# Mutating a minibinder against a MarR family regulator

The target is a MarR family transcriptional regulator from Pseudomonadota.

Target sequence: MLSPHEFSMLLRIARAPDSVDLANPAFAVLVEKRLVDDAQVRMNAIAARPALTPIGQLLLARFDEAA

Starting binder: SEEEKEELLDLMVRVFKRLKKVYKRAKRRGEDAEEVVREAVLKGQREDPEVQRIKELMLKLGAKEAEDENYLVQYFIAYMREKVEPELEAEEEQ

The predicted pose of the binder on its target:
Amino acid sequence: MLSPHEFSMLLRIARAPDSVDLANPAFAVLVEKRLVDDAQVRMNAIAARPALTPIGQLLLARFDEAA
Amino acid sequence: SEEEKEELLDLMVRVFKRLKKVYKRAKRRGEDAEEVVREAVLKGQREDPEVQRIKELMLKLGAKEAEDENYLVQYFIAYMREKVEPELEAEEEQ
């Protein structure tokens, strides 16, 4: 189960991944739970940005109900 | 259990959708929408069976922090700040 901070970061990654603090321990938790992909970060890319995994995308899609 | 985790997720989604409407109504009325939602979540922990079940499930699943009534508030405020508010701002700039 995600903490409020981890949940907040997951939402931020979905909307504005460039604004995310990758040194925050919450990021490591999201990667461990397979909600976020850190492949670019592990490759030490200069403009590395996190991305939602398909599991993370499906989780957040449940909250996207517009009506 | 996995069933309890799924029940928790379903309840959170249902309550978030309801509170999203509360947040948007408060914004249209010029009220402090975050404070309106904060108070609704605090009240819900006392009076709303769905919010009470969310808290119960969080405790059963090992989130001891859920004993603090502000812990659950943080989830809903995060949703409003990181999801709902940006959507409203994007709609205004159309």
């Amino acid at each position: 189960m995600l903490s409020p901070h981890e949940f907040s970061m997951l939402l931020r990654i979905a909307r504005a991944p460039d604004s995310v603090d990758l040194a925050n321990p919450a990021f490591a938790v999201l990667v461990e739970k397979r909600l976020v992909d850190d492949a670019q970060v592990r490759m030490n890319a200069i403009a590395a940005r996190p991305a939602l995994t398909p599991i993370g995308q499906l989780l957040l899609a449940r909250f996207d109900e517009a009506a | 259990s996995e069933e309890e985790k799924e029940e928790l997720l379903d309840l959170m989604v249902r309550v978030f959708k309801r509170l999203k409407k509360v947040y948007k109504r408060a914004k249209r009325r010029g009220e402090d929408a975050e404070e309106v939602v904060r108070e609704a979540v605090l009240k819900g922990q006392r009076e709303d069976p769905e919010v009470q079940r969310i808290k119960e499930l969080m405790l059963k699943l090992g989130a001891k922090e859920a004993e603090d009534e502000n812990y659950l508030v943080q989830y809903f405020i995060a949703y409003m700040r990181e999801k709902v508010e940006p959507e409203l701002e994007a709609e205004e700039e159309q």

All structures and effects here are computed, not measured, with each outcome drawn from a comparison of predicted interfaces.

## Round 1: E6F + M58L + E82N

Q: Binder E6 forms a salt bridge with target R62, and M58 touches target M1. E82 contacts target L11 and R12, forms salt bridges with R12 and R15, and makes a backbone hydrogen bond to R15. What does E6F + M58L + E82N do?

A: The combination is predicted to be damaging and is dropped. F6 has no steady target contact, while L58 still touches M1. N82 keeps L11 and the backbone bond and gains a hydrogen bond to target S8. Its lost salt bridges may be the cost, though no mutation is isolated.

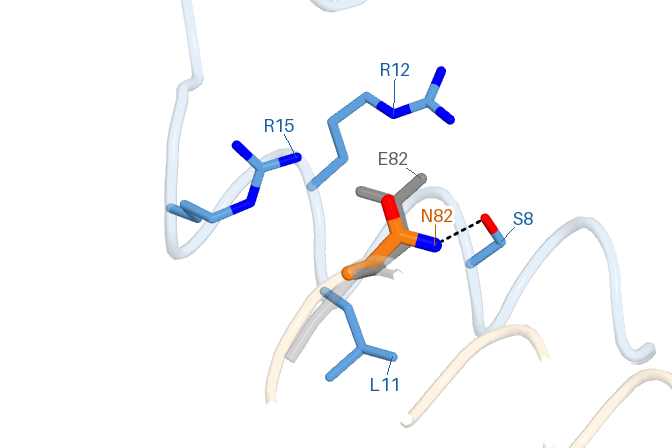
E82N beside target S8, L11, R12 and R15, with the old side chain gray, the new one orange and target residues blue. Dashes in these pictures mark polar contacts in a single prediction; the description keeps to bonds found in a majority of the models.

## Round 2: Y75L

Q: Binder Y75, in helix 4, lies against target L2, S3, P4 and F7 and hydrogen-bonds to the L2 backbone. How does Y75L fare?

A: It is predicted to be severely damaging, leaving no reliable placement for the binder. Leucine lacks both the broad ring and the hydroxyl, which probably anchor the target's N-terminal segment. Y75 stays.

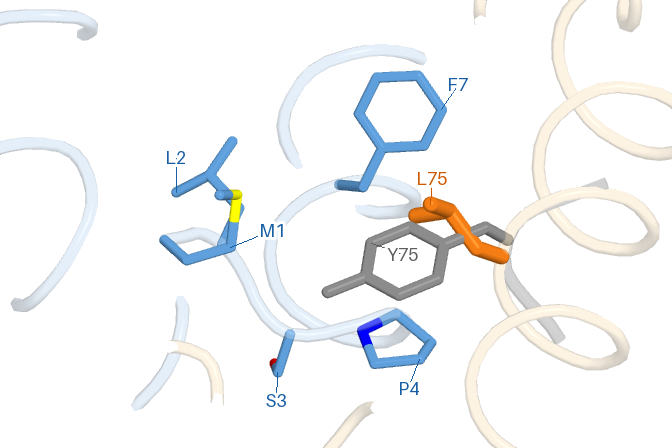
Y75L with target M1, L2, S3, P4 and F7.

## Round 3: A78Q + E82F + P86V

Q: Along binder helix 4, A78 meets target S8, E82 pairs with R12 and R15, and P86 rests on R15. What follows from A78Q + E82F + P86V?

A: The prediction is heavy damage, with no trustworthy complex, so the starting design stands. Phenylalanine cannot balance the arginines' charge, and glutamine may crowd S8, but their shares are unknown.

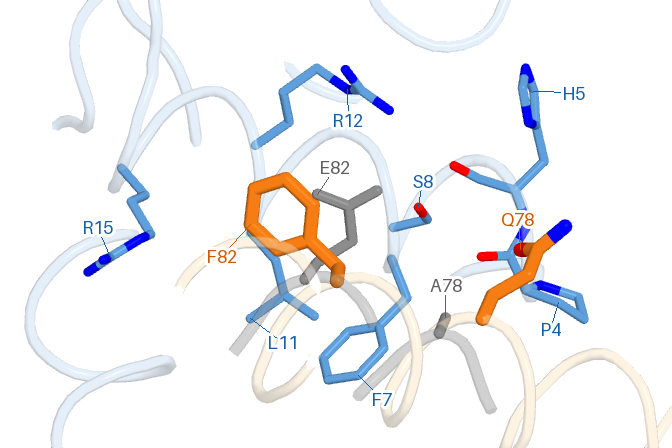
E82F and A78Q near target S8, L11, R12 and R15.

## Round 4: F16M

Q: Binder F16, in helix 1, sits against target F7 and F63. What is the effect of F16M?

A: This mutation is predicted to be advantageous and gives a new lead. M16 touches the same phenylalanines. Its flexible hydrophobic chain may fit against their rings more easily than another rigid ring does.

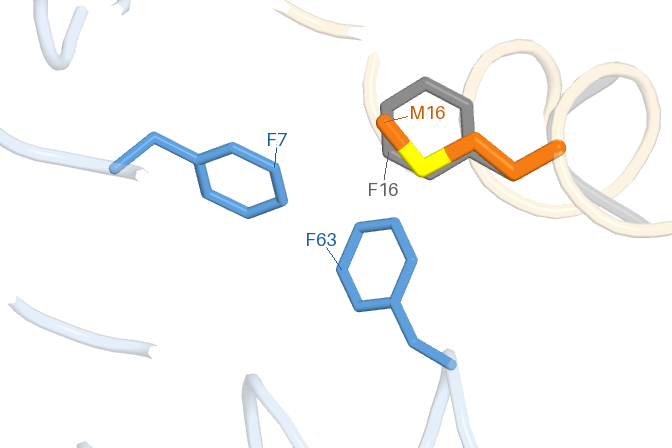
F16M with target F7 and F63.

## Round 5: M16Y

Q: In the current lead, binder M16 contacts target F7 and F63. How does M16Y compare?

A: Tyrosine is predicted to be damaging, so M16 remains. Y16 keeps F63 but loses F7. With both aromatic residues trailing methionine, this spot seems to favor a slimmer, more pliable side chain.

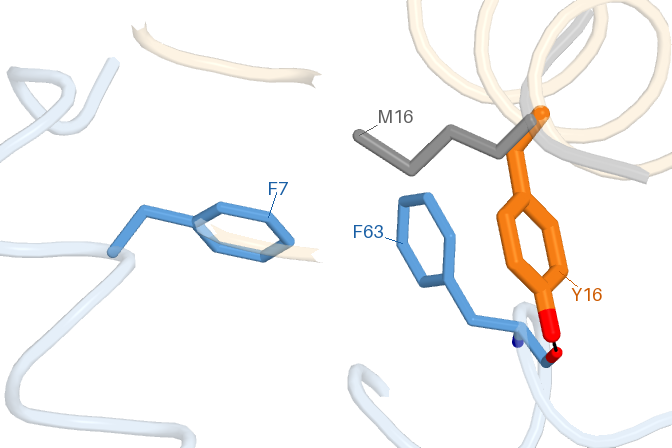
M16Y with target F7 and F63.

## Round 6: M12W + Y79F

Q: Binder M12 touches target F63. Y79 contacts target F7, L11 and F63 and hydrogen-bonds to the F63 backbone. What happens with M12W + Y79F?

A: The pair is predicted to be damaging and is discarded. W12 trades F63 for F7, while F79 keeps both rings but loses L11 and the hydrogen bond. Either the missing hydroxyl or tryptophan's bulk could be responsible.

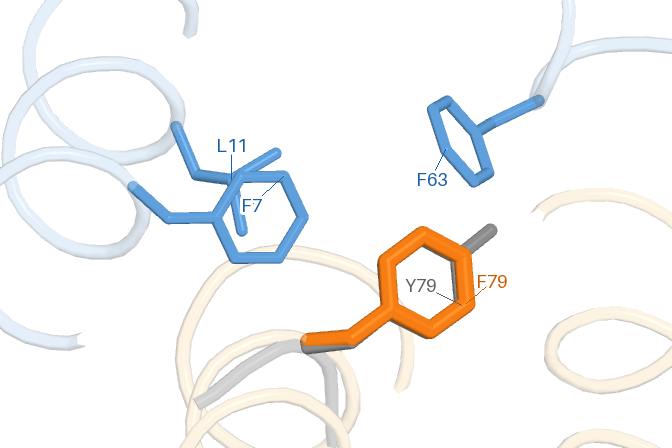
Y79F with target F7, L11 and F63.

## Round 7: V13L + E82G + E87H

Q: Binder V13 lies against target R62 and F63, E82 pairs with R12 and R15, and E87 sits near the like-charged D64. What does V13L + E82G + E87H bring?

A: No dependable binding arrangement emerges: the set is predicted to be very damaging and is not kept. Glycine removes the salt-bridging side chain and tends to loosen helices, making E82G a plausible but unproven cause.

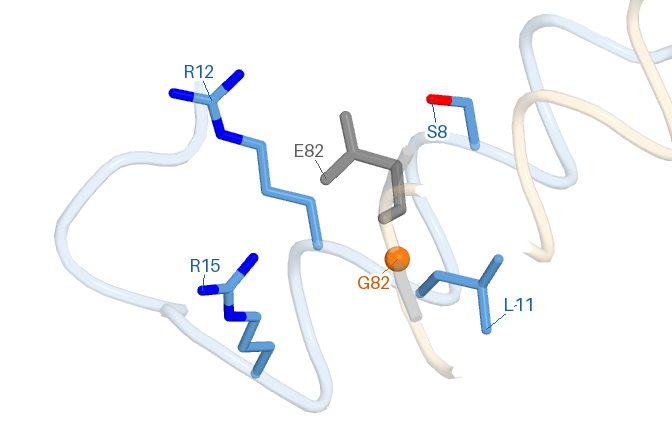
E82G with target S8, L11, R12 and R15.

## Round 8: K5E + V13P

Q: In binder helix 1, K5 has no steady target contact, while V13 touches target R62 and F63. How does K5E + V13P fare?

A: Together they are predicted to be advantageous, and both join the lead. E5 makes no steady contact, P13 keeps valine's partners, and binder L9 gains a backbone hydrogen bond to R62. Proline usually disturbs helices, and a small local shift might allow that bond, but neither mutation is tested alone.

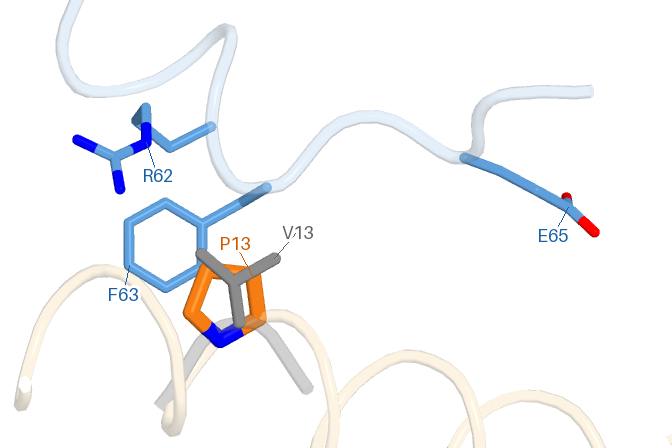
V13P with target R62, F63 and E65.

## Round 9: M58A + A78R + E82M

Q: Binder M58 meets target M1 and A78 meets S8, while E82 contacts L11 and forms a salt bridge with R12. What comes of M58A + A78R + E82M?

A: This trio is predicted to be highly damaging, yielding no credible complex, and the current lead holds. Removing an acid and adding an arginine near target R12 may create repulsion, and the shortened residue 58 could also contribute.

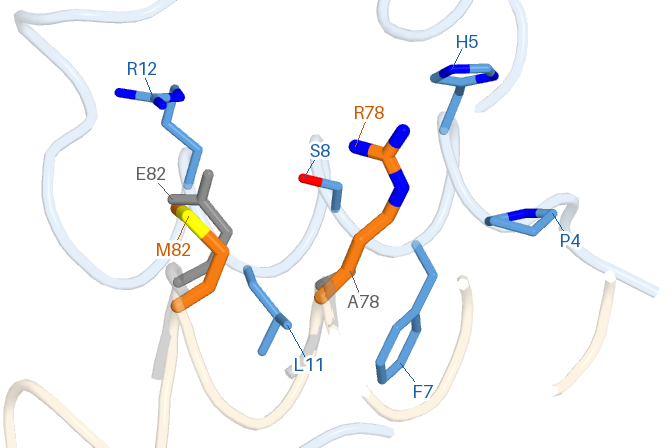
E82M and A78R near target S8, L11 and R12.

## Round 10: E4L + V15A + L19A

Q: Binder E4, V15 and L19, all in helix 1, have no steady target contact. What does E4L + V15A + L19A do?

A: The set is predicted to be advantageous and is carried forward. None of the new residues engages the target steadily, so contacts do not explain the gain. An effect on the binder's own helix packing is possible.

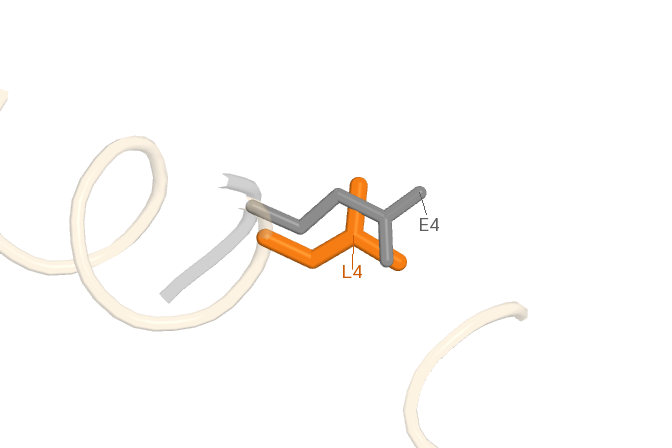
E4L, with no target residue close enough to draw.

## Round 11: K24R + E67R + E87K

Q: In the current lead, binder K24, loop residue E67 and E87 lack steady target contacts. What is the effect of K24R + E67R + E87K?

A: These are predicted to be tolerated, with no clear gain, and are not adopted. K87 just grazes target A67, and binder L9 picks up target F63. The added positive charges probably lie too far out to matter.

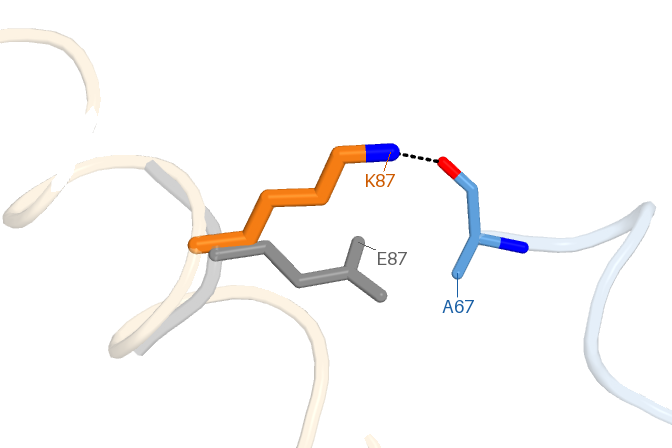
E87K with target A67.

## Round 12: E6L

Q: Binder E6 forms a salt bridge with target R62. How does E6L compare?

A: Leucine is predicted to be tolerated, and the lead is unchanged. L6 has no steady contact and binder D10 also loses its bridge to R62, while L9 comes against that arginine. These bridges may add little, or the new packing may compensate.

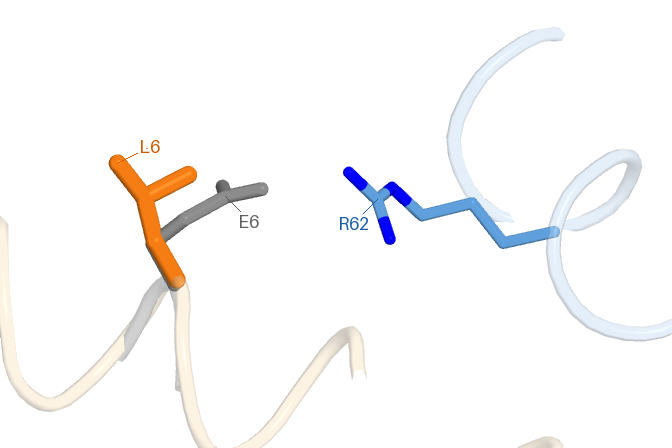
E6L with target R62.

## Round 13: V51I + E87K

Q: Neither binder V51, in helix 3, nor E87 steadily touches the target. What follows from V51I + E87K?

A: The prediction is essentially no change: the pair is tolerated but not retained. Both new residues stay clear of steady contact, which likely explains the indifference.

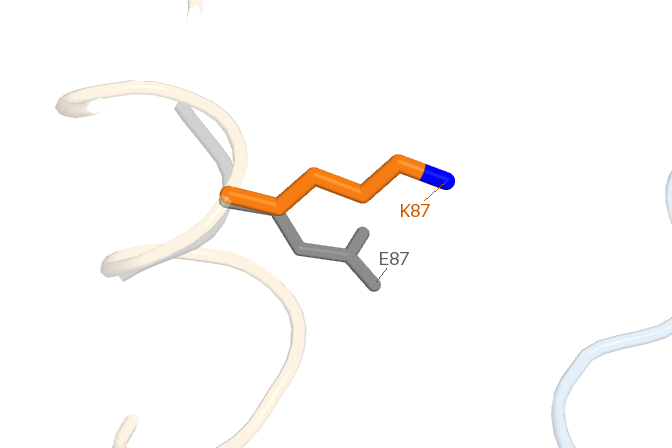
E87K, with no target residue near enough to show.

## Round 14: E5V + Q74L + E82R

Q: Binder E5 brushes target M1, Q74 rests on P4, and E82 pairs with R12 and R15. What happens with E5V + Q74L + E82R?

A: The mutations are predicted to be severely damaging and are rejected, with the binder's position left uncertain. R82 would put a positive charge beside the target's arginines, so repulsion is a likely factor, though the other mutations may contribute.

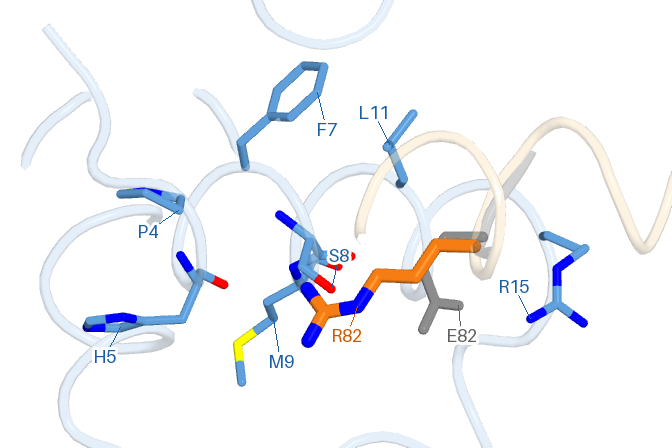
E82R laid onto the earlier design's pose, near target S8, L11 and R15.

## Round 15: E6A + M58Y

Q: Binder E6 pairs with target R62, and M58, in helix 3, touches target M1. How does E6A + M58Y fare?

A: The current lead stays, as this pair is predicted to be tolerated without improving on it. Y58 still meets M1, although binder L8 no longer does, and both E6's and D10's bridges to R62 disappear. These contacts again look forgiving.

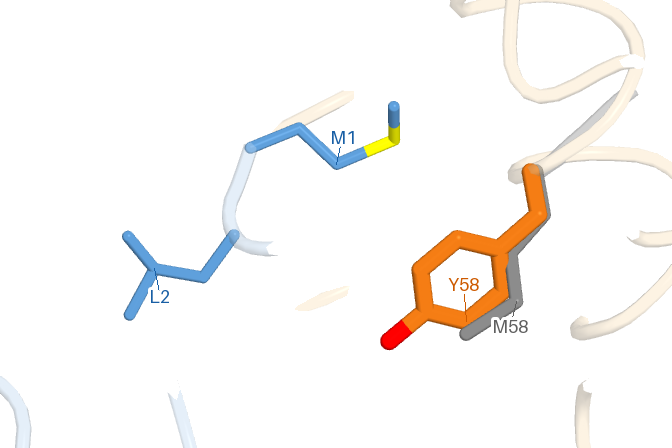
M58Y with target M1 and L2.

## Round 16: E87K

Q: Binder E87, in helix 4, makes no steady target contact. What does E87K do alone?

A: The charge reversal is predicted to be tolerated, making no real difference, and is not kept. K87 finds no steady partner either, suggesting that charge here matters little in the current lead.

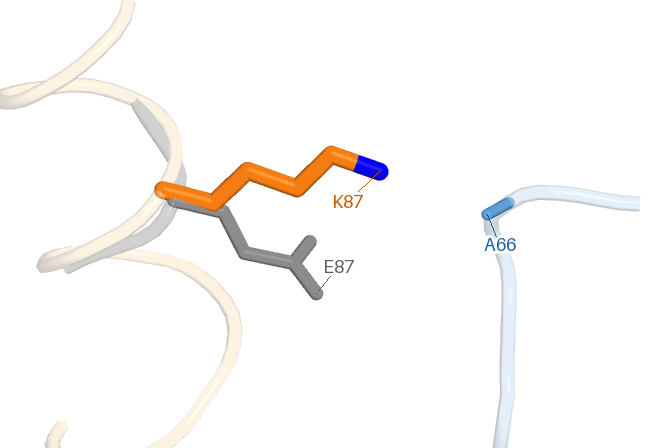
E87K with target A66.

## The overall best design

The round 10 design, carrying E4L + K5E + V13P + V15A + F16M + L19A, is predicted to be far better than the start, with a confidently modelled interface.

Final binder: SEELEEELLDLMPRAMKRAKKVYKRAKRRGEDAEEVVREAVLKGQREDPEVQRIKELMLKLGAKEAEDENYLVQYFIAYMREKVEPELEAEEEQ

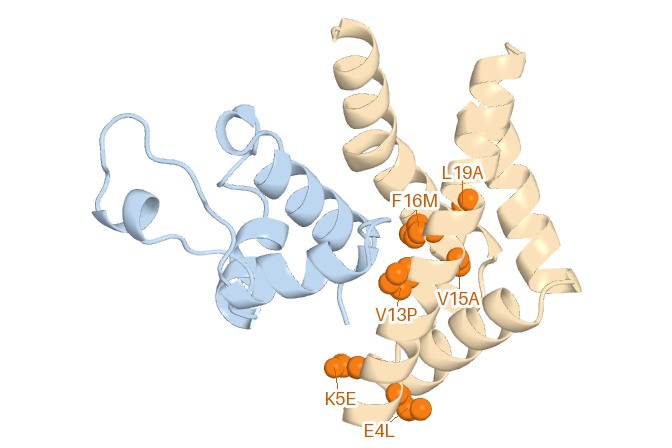
The whole final complex, with the target pale blue, the binder pale orange and side chains that differ from the start as orange spheres.

## What this target wants from a binder

The predictions favor hydrophobic cover for target F7 and F63, supplied by binder M12, P13, M16 and Y79. At position 16, flexible methionine does better than phenylalanine or tyrosine. Proline at 13 is favored together with E5.

On helix 4, they favor tyrosines at 75 and 79, whose rings lie against the target while their hydroxyls can reach its backbone. The evidence is strongest for Y75, which was changed alone. An acid at 82 suits target R12 and R15: every variant lacking it fares worse, although each carries other mutations. Small A78 appears to suit target S8.

Positions 6, 58 and 87 seem more permissive. The changes to avoid, by these predictions, are leucine at 75, aromatic rings at 16 and, more tentatively, long side chains at 78 or loss of the negative charge at 82.